The binder in this story covered a mostly helical patch on the RutC family protein HD_0322 from Haemophilus ducreyi. One target helix offered a mix of nonpolar, polar and charged side chains, flanked by a short loop and a strand with backbone groups available for hydrogen bonding.

Target sequence: MITRIDVTNRFSEVAIYNGIAYFAGQVPTDESKDAYQQTQQVLSEIDKYLAKSNTDKSRILMATVYLANMADYTEMNRAWDEWVAPNNAPPRAAIEARLANPNWKVEIVITAAINHQ

The starting design, an 86-residue minibinder: GLRERIVSFVADLFRENAAGKDPREIAQIADEAFSLLESLLEAAGFSSKEILDGRYGLEDAIIAFIQREYPNREEFSRVMSIVFPH

Predicted complex (target, then binder):
Amino acid sequence: MITRIDVTNRFSEVAIYNGIAYFAGQVPTDESKDAYQQTQQVLSEIDKYLAKSNTDKSRILMATVYLANMADYTEMNRAWDEWVAPNNAPPRAAIEARLANPNWKVEIVITAAINHQ
Amino acid sequence: GLRERIVSFVADLFRENAAGKDPREIAQIADEAFSLLESLLEAAGFSSKEILDGRYGLEDAIIAFIQREYPNREEFSRVMSIVFPH
Repeated sequence: MITRIDVTNRFSEVAIYNGIAYFAGQVPTDESKDAYQQTQQVLSEIDKYLAKSNTDKSRILMATVYLANMADYTEMNRAWDEWVAPNNAPPRAAIEARLANPNWKVEIVITAAINHQ
Repeated sequence: GLRERIVSFVADLFRENAAGKDPREIAQIADEAFSLLESLLEAAGFSSKEILDGRYGLEDAIIAFIQREYPNREEFSRVMSIVFPH
């Protein structure tokens, strides 16, 4: 059985199957901000959907960071490093991609294990 | 201050060693530079937070080097993905 969270006609924000949560890509909520602040916004959205999925950032299984420009790598890492779960940093890829909105500097896709209790 | 001078020293050493090298060699030299920076800042008594800030300074210097050596956007992106794959 697949559980879905925050479903629209086009997509689910989360799909959960066999103890693993798969998340829609998260994008900045205020596109006028710099890469550091846009990353903070994306990570805040991720925390929200992790909580809705009965899990937290210490249980992330994979993170893919899409940067509009790799020159923003350090500022993205600054926000990431402040946020990442101590001793539970997830596997991560950081890659360059043209994002659907030209003002988005970052988008992040994760998967996570849900809590068993 | 001292931390900034250490970062500048390691950045200078990186640029000297990485000049004329291919992207995979640049990635290896960058890894060695980060290890050296961490060791020097630890020996100088800097906190974990201060060391992390120094690493951002070195990251910026490495990115600037790659941008200068590979100014074409596609080549810059390709080399960045080799040096910073995660």

All structures and outcomes here were computed, not measured.

At the start, the binder's third helix lay against the target helix from Tyr73 to Asp81. Its fourth helix covered target Met70 and Ala71 and reached Glu96, while its tail met target Arg92. Each round made substitutions in the working design, the best one so far.

## Round 1: Y56Q+F84Y

Binder Tyr56 rested against target Thr74, Asn77 and Arg78 and hydrogen-bonded to Asp81, while binder Phe84 leaned on target Tyr73. The computed verdict on Y56Q+F84Y was strongly destabilizing for binding. No reliable pose emerged. Losing the broad ring at position 56 is a plausible cause, but the added hydroxyl at 84 could share the blame.

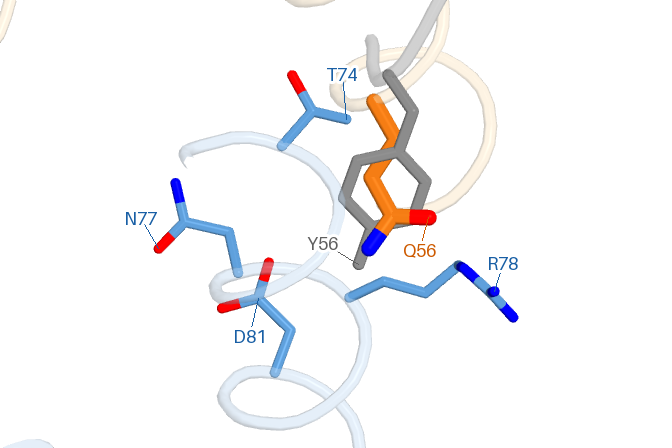
Y56Q beside target Thr74, Asn77, Arg78 and Asp81, with the old side chain gray, the new one orange and target residues blue. Throughout, dashed lines are the polar contacts of just the one model drawn; a bond that most other predictions lack is treated as absent in the text.

## Round 2: G57A+N72D

Neither Gly57, in the binder's third helix, nor Asn72, in one of its loops, had a steady target partner. G57A+N72D left the predicted hold far looser. The binder could no longer be placed with confidence, which the original contacts do not explain.

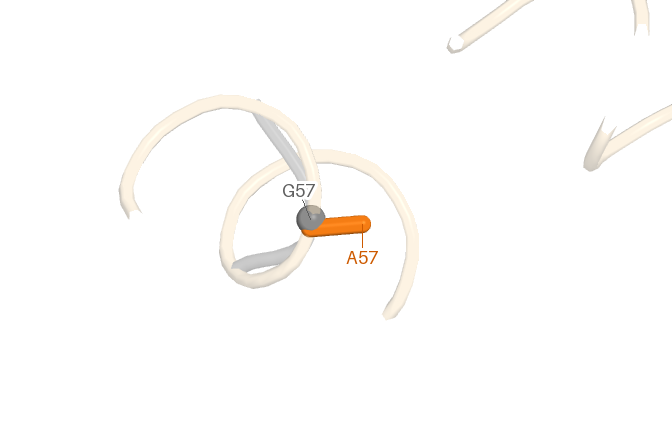
G57A, with the old binder laid onto the new pose.

## Round 3: N72S+P85S+H86R

Binder Asn72 made no lasting contact, Pro85 grazed target Ala93 and Ala94, and His86 met target Arg92 through packing and a backbone hydrogen bond. N72S+P85S+H86R brought a slight gain in predicted affinity and became the working design.

Ser85 formed a backbone-to-backbone hydrogen bond with target Ala94, the Arg86 backbone bonded to target Tyr73 and Arg92, and Ser72 stayed uninvolved. Serine has the backbone NH that proline lacks, which may suit a neighboring strand, though this round could not apportion credit.

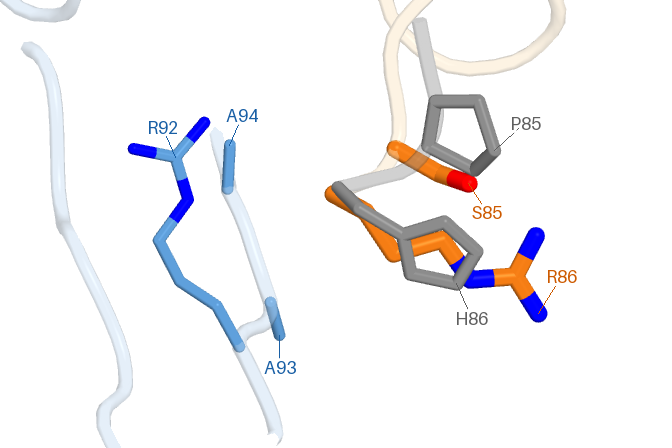
H86R and P85S with target Arg92, Ala93 and Ala94.

## Round 4: I63V+R86H

Binder Ile63 brushed target Tyr73 and Thr74, and Arg86 held its backbone bonds to target Tyr73 and Arg92. I63V+R86H was predicted to destabilize binding.

Val63 only grazed target Thr74, and His86 kept just the bond to target Arg92. Binder Tyr56 also lost its packing on target Thr74 and Asn77, and binder Glu59 its bond to Asn77, although binder Arg73 picked up target Asn69. The third helix may have settled less snugly.

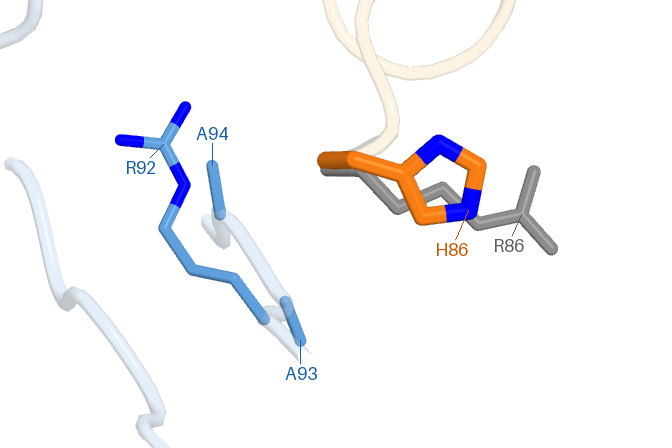
R86H with target Arg92, Ala93 and Ala94.

## Round 5: D22S+D60N

Binder Asp22 had no regular partner, while Asp60 touched and hydrogen-bonded to target Thr74. D22S+D60N left the modelled hold about as it was, and was not kept. Asn60 made the same contacts, as an amide can bond to a hydroxyl much as a carboxylate does. Binder Glu59 lost contacts with target Tyr73 and Asn77 at no clear net cost.

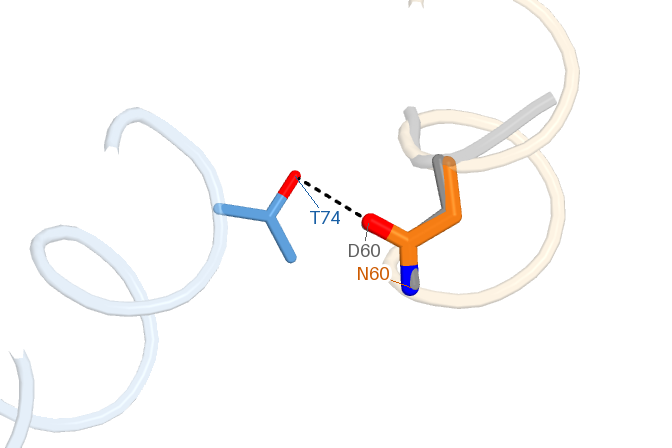
D60N beside target Thr74.

## Round 6: M80Q+R86H

Binder Met80 lay against target Met70, and the Arg86 backbone bonded to target Tyr73 and Arg92. M80Q+R86H caused a large loss of predicted affinity, with no trustworthy pose. A polar amide may be a poor neighbor for the target's greasy methionine, though this pair alone could not establish that.

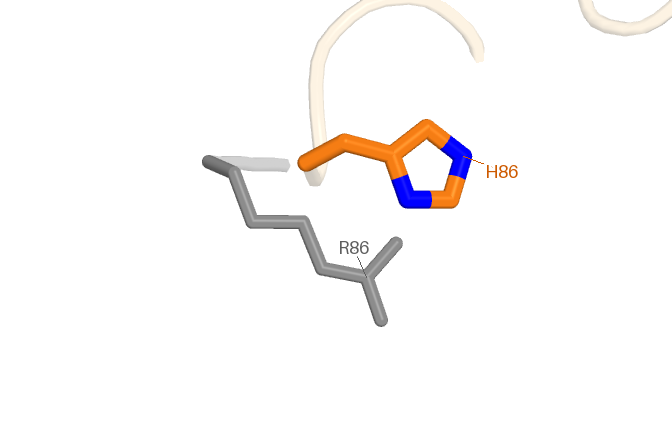
R86H, with the old binder overlaid on the new pose.

## Round 7: F46L+D60N

Binder Phe46 sat in a loop without steady target contact, and Asp60 was paired with target Thr74. F46L+D60N came out slightly stabilizing for predicted binding and was carried forward. Asn60 preserved the pairing, and Leu46 found no partner, so the contacts leave the gain unexplained.

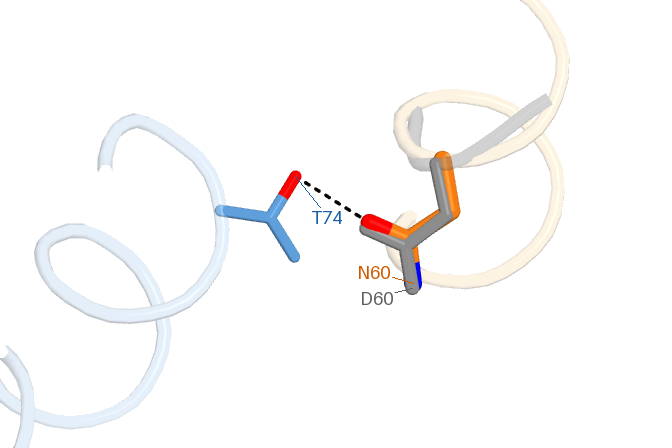
D60N next to target Thr74.

## Round 8: R86H

R86H now came alone, replacing the binder arginine whose backbone bonded to target Tyr73 and Arg92. The predicted hold was essentially unchanged, and Arg86 stayed. His86 retained the backbone bond to target Arg92, suggesting that the choice between these side chains mattered little. That shifted suspicion toward I63V and M80Q in the earlier pairs.

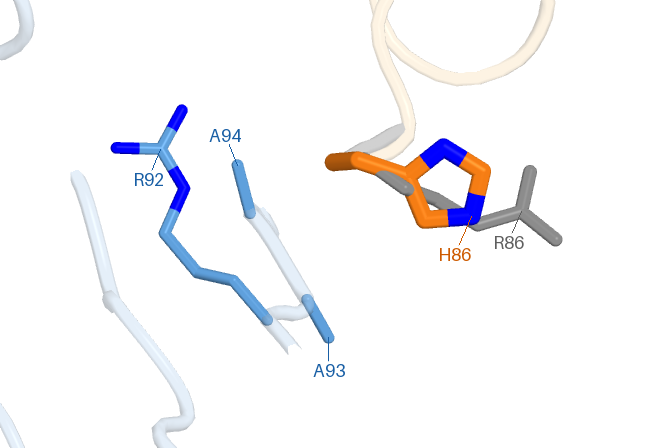
R86H near target Arg92, Ala93 and Ala94.

## Round 9: S85P+R86H

This pair restored the binder's original tail, where Ser85 had been bonding to the backbone of target Ala94, and Arg86 to target Tyr73 and Arg92. The result was a loss of predicted affinity.

Pro85 merely skimmed target Ala93 and Ala94, while His86 bonded to target Arg92. Binder Ile63 gained packing on target Tyr73, but binder Glu59 lost target Asn77. Since R86H alone was neutral, proline's inability to donate a backbone hydrogen bond was the likely cause.

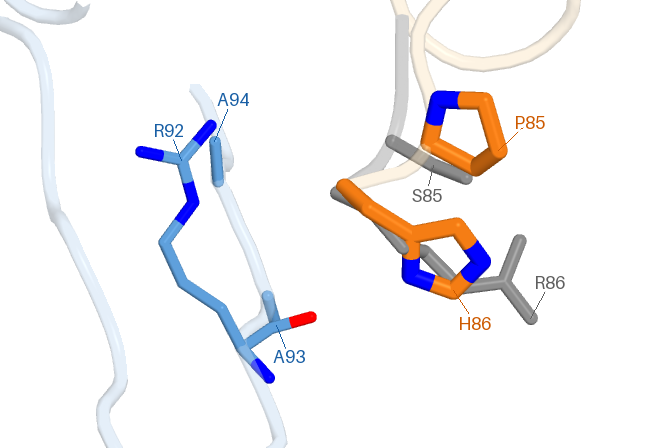
R86H and S85P with target Arg92, Ala93 and Ala94.

## Round 10: M80A

M80A trimmed the binder methionine resting on target Met70 to a methyl group. The computed effect on binding was slightly stabilizing, and it joined the working design. Ala80 still reached target Met70. Taken with the glutamine variant, this suggests that nonpolar character mattered more here than length.

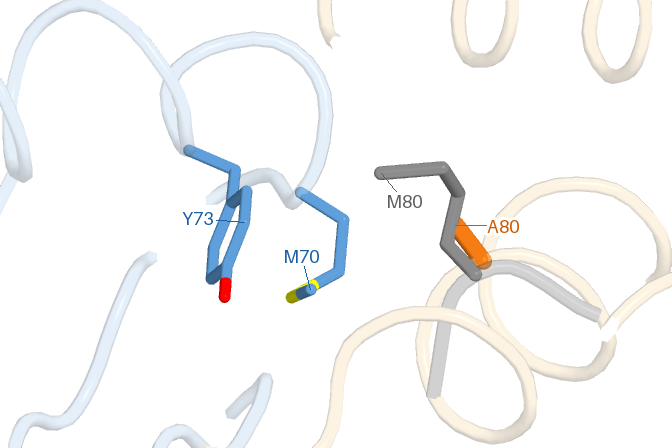
M80A with target Met70 and Tyr73.

## Round 11: E59I+N60D+R73Y

Binder Glu59 lay against target Tyr73 and Thr74 and hydrogen-bonded to Thr74 and Asn77. Binder Asn60 also bonded to target Thr74, while binder Arg73 bonded to the backbone of target Ala68 and formed a salt bridge with Glu96.

E59I+N60D+R73Y left the expected hold much looser, and the binder's placement became uncertain. Aspartate at 60 had been tolerated before, so the likelier cause was removing the polar links at 59, 73 or both.

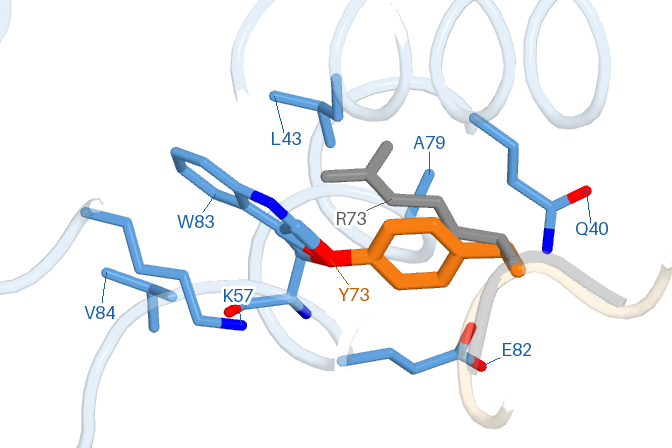
R73Y, with the old binder laid onto the new pose, among target Gln40, Leu43, Lys57, Ala79, Glu82, Trp83 and Val84.

## Round 12: L52R+R86H

Binder Leu52 only just reached target Asp81, and Arg86 bonded to target Tyr73 and Arg92. L52R+R86H gave rough parity in predicted affinity and was set aside. Arg52 settled against target Asp81 without a salt bridge, and His86 kept the bond to target Arg92. Simply bringing opposite charges together was apparently not enough.

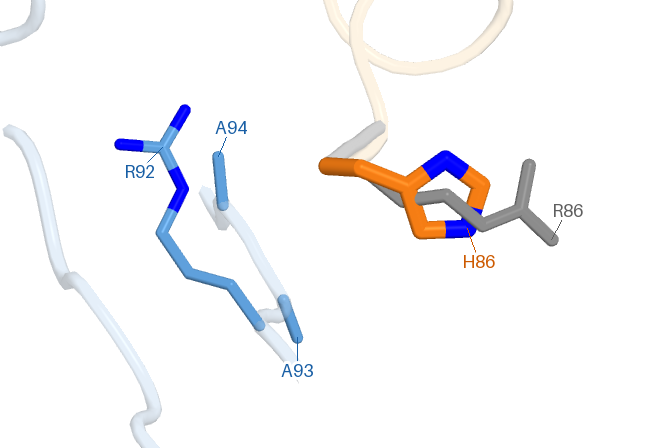
R86H alongside target Arg92, Ala93 and Ala94.

## Round 13: I51V+D53E

Ile51 and Asp53, both in the binder's third helix, lacked persistent target contacts. I51V+D53E was predicted to stabilize binding, and both substitutions were kept. Glu53 formed a salt bridge with target Arg78, while Val51 remained unengaged. Glutamate's extra methylene probably supplied the reach, although neither substitution was tested alone.

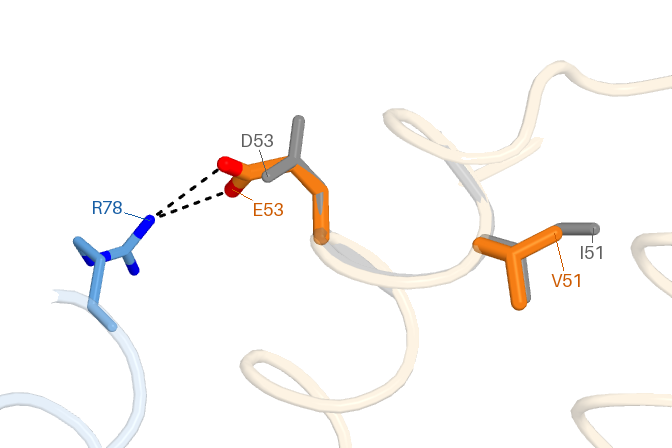
D53E and I51V with target Arg78.

## Round 14: S85Y

S85Y put a large ring on the binder residue whose backbone paired with target Ala94. The modelled hold stayed much as it was, and Ser85 remained. Tyr85 made the same bond, and binder Leu52 gained packing on target Asp81. Serine and tyrosine both have a backbone NH, which seems to be what this position needed.

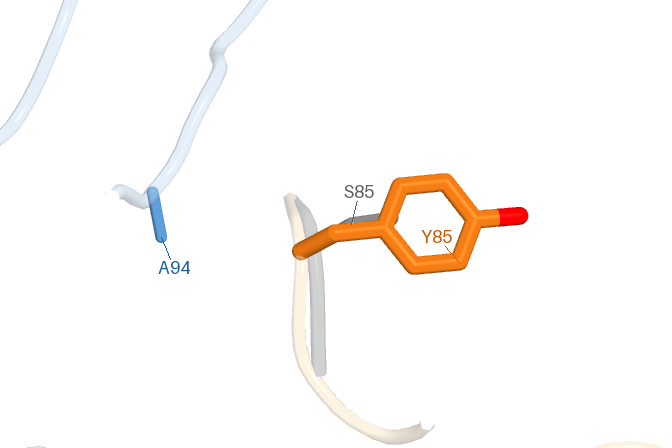
S85Y beside target Ala94.

## Round 15: I63Y+S85Y

Binder Ile63 lightly touched target Met70, Ala71, Tyr73 and Thr74, and Ser85 bonded to target Ala94. I63Y+S85Y produced a large loss of predicted affinity and no dependable pose. S85Y alone had been neutral, pointing to Tyr63, which may have been too bulky. With valine also implicated in a loss, isoleucine looked close to the preferred size.

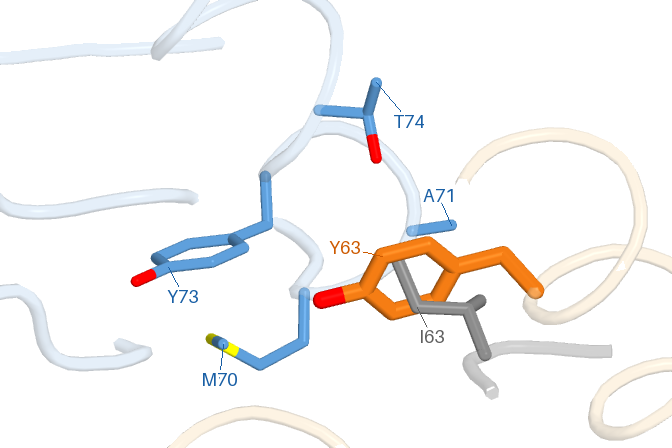
I63Y with target Met70, Ala71, Tyr73 and Thr74.

## Round 16: S77H

S77H replaced the small binder serine that hydrogen-bonded to target Glu96. The predicted verdict was destabilizing for binding.

His77 pressed against target Asn69, Met70 and Glu96 without that bond. Binder Arg73 lost its bond to the backbone of target Ala68 and sat near the like charge of target Arg98. The larger ring probably disrupted this polar network.

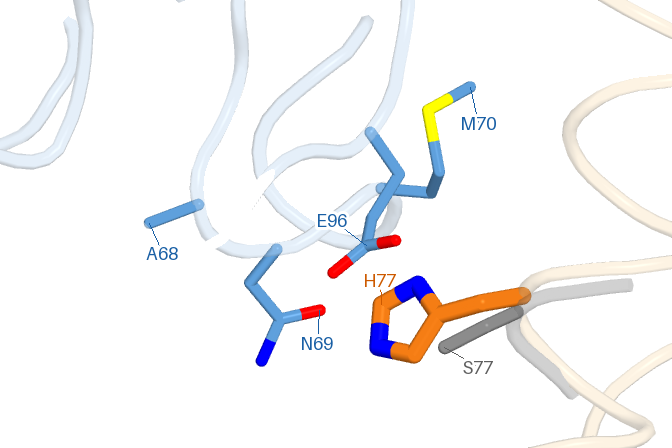
S77H with target Ala68, Asn69, Met70 and Glu96.

## What this target wants

The best design came from round 13 and carried F46L+I51V+D53E+D60N+N72S+M80A+P85S+H86R. Its predicted binding was far better than the starting design's, with moderate confidence in the modelled interface.

Final sequence: GLRERIVSFVADLFRENAAGKDPREIAQIADEAFSLLESLLEAAGLSSKEVLEGRYGLENAIIAFIQREYPSREEFSRVASIVFSR

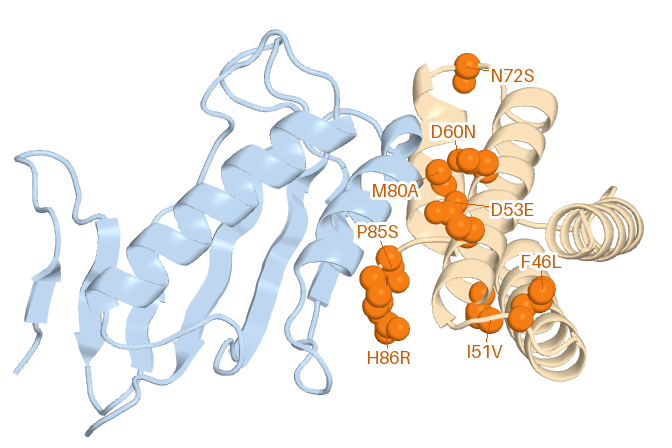
The final complex, with the target pale blue, the binder pale orange and side chains that differ from the start as orange spheres.

Along the target helix, the predictions favored a binder with Tyr56 for packing and a hydrogen bond to target Asp81, hydrogen-bonding side chains at 59 and 60 facing target Thr74 and Asn77, and an acid at 53 long enough to reach target Arg78. Around target Met70, Ala71 and Tyr73, they favored nonpolar cover from binder Ile63, Phe76, Phe84 and a small Ala80. At the strand, they favored binder Arg73 and Ser77 pairing with target Glu96, and a tail bonding through its backbone to target Ala94 and Arg92, with some freedom in its side chains.

The predictions argued against histidine at binder position 77 and, by inference from paired substitutions, against proline at 85, glutamine at 80 and either valine or tyrosine at 63. Combinations that replaced binder Tyr56 and Phe84, or Glu59 and Arg73, were also strongly disfavored.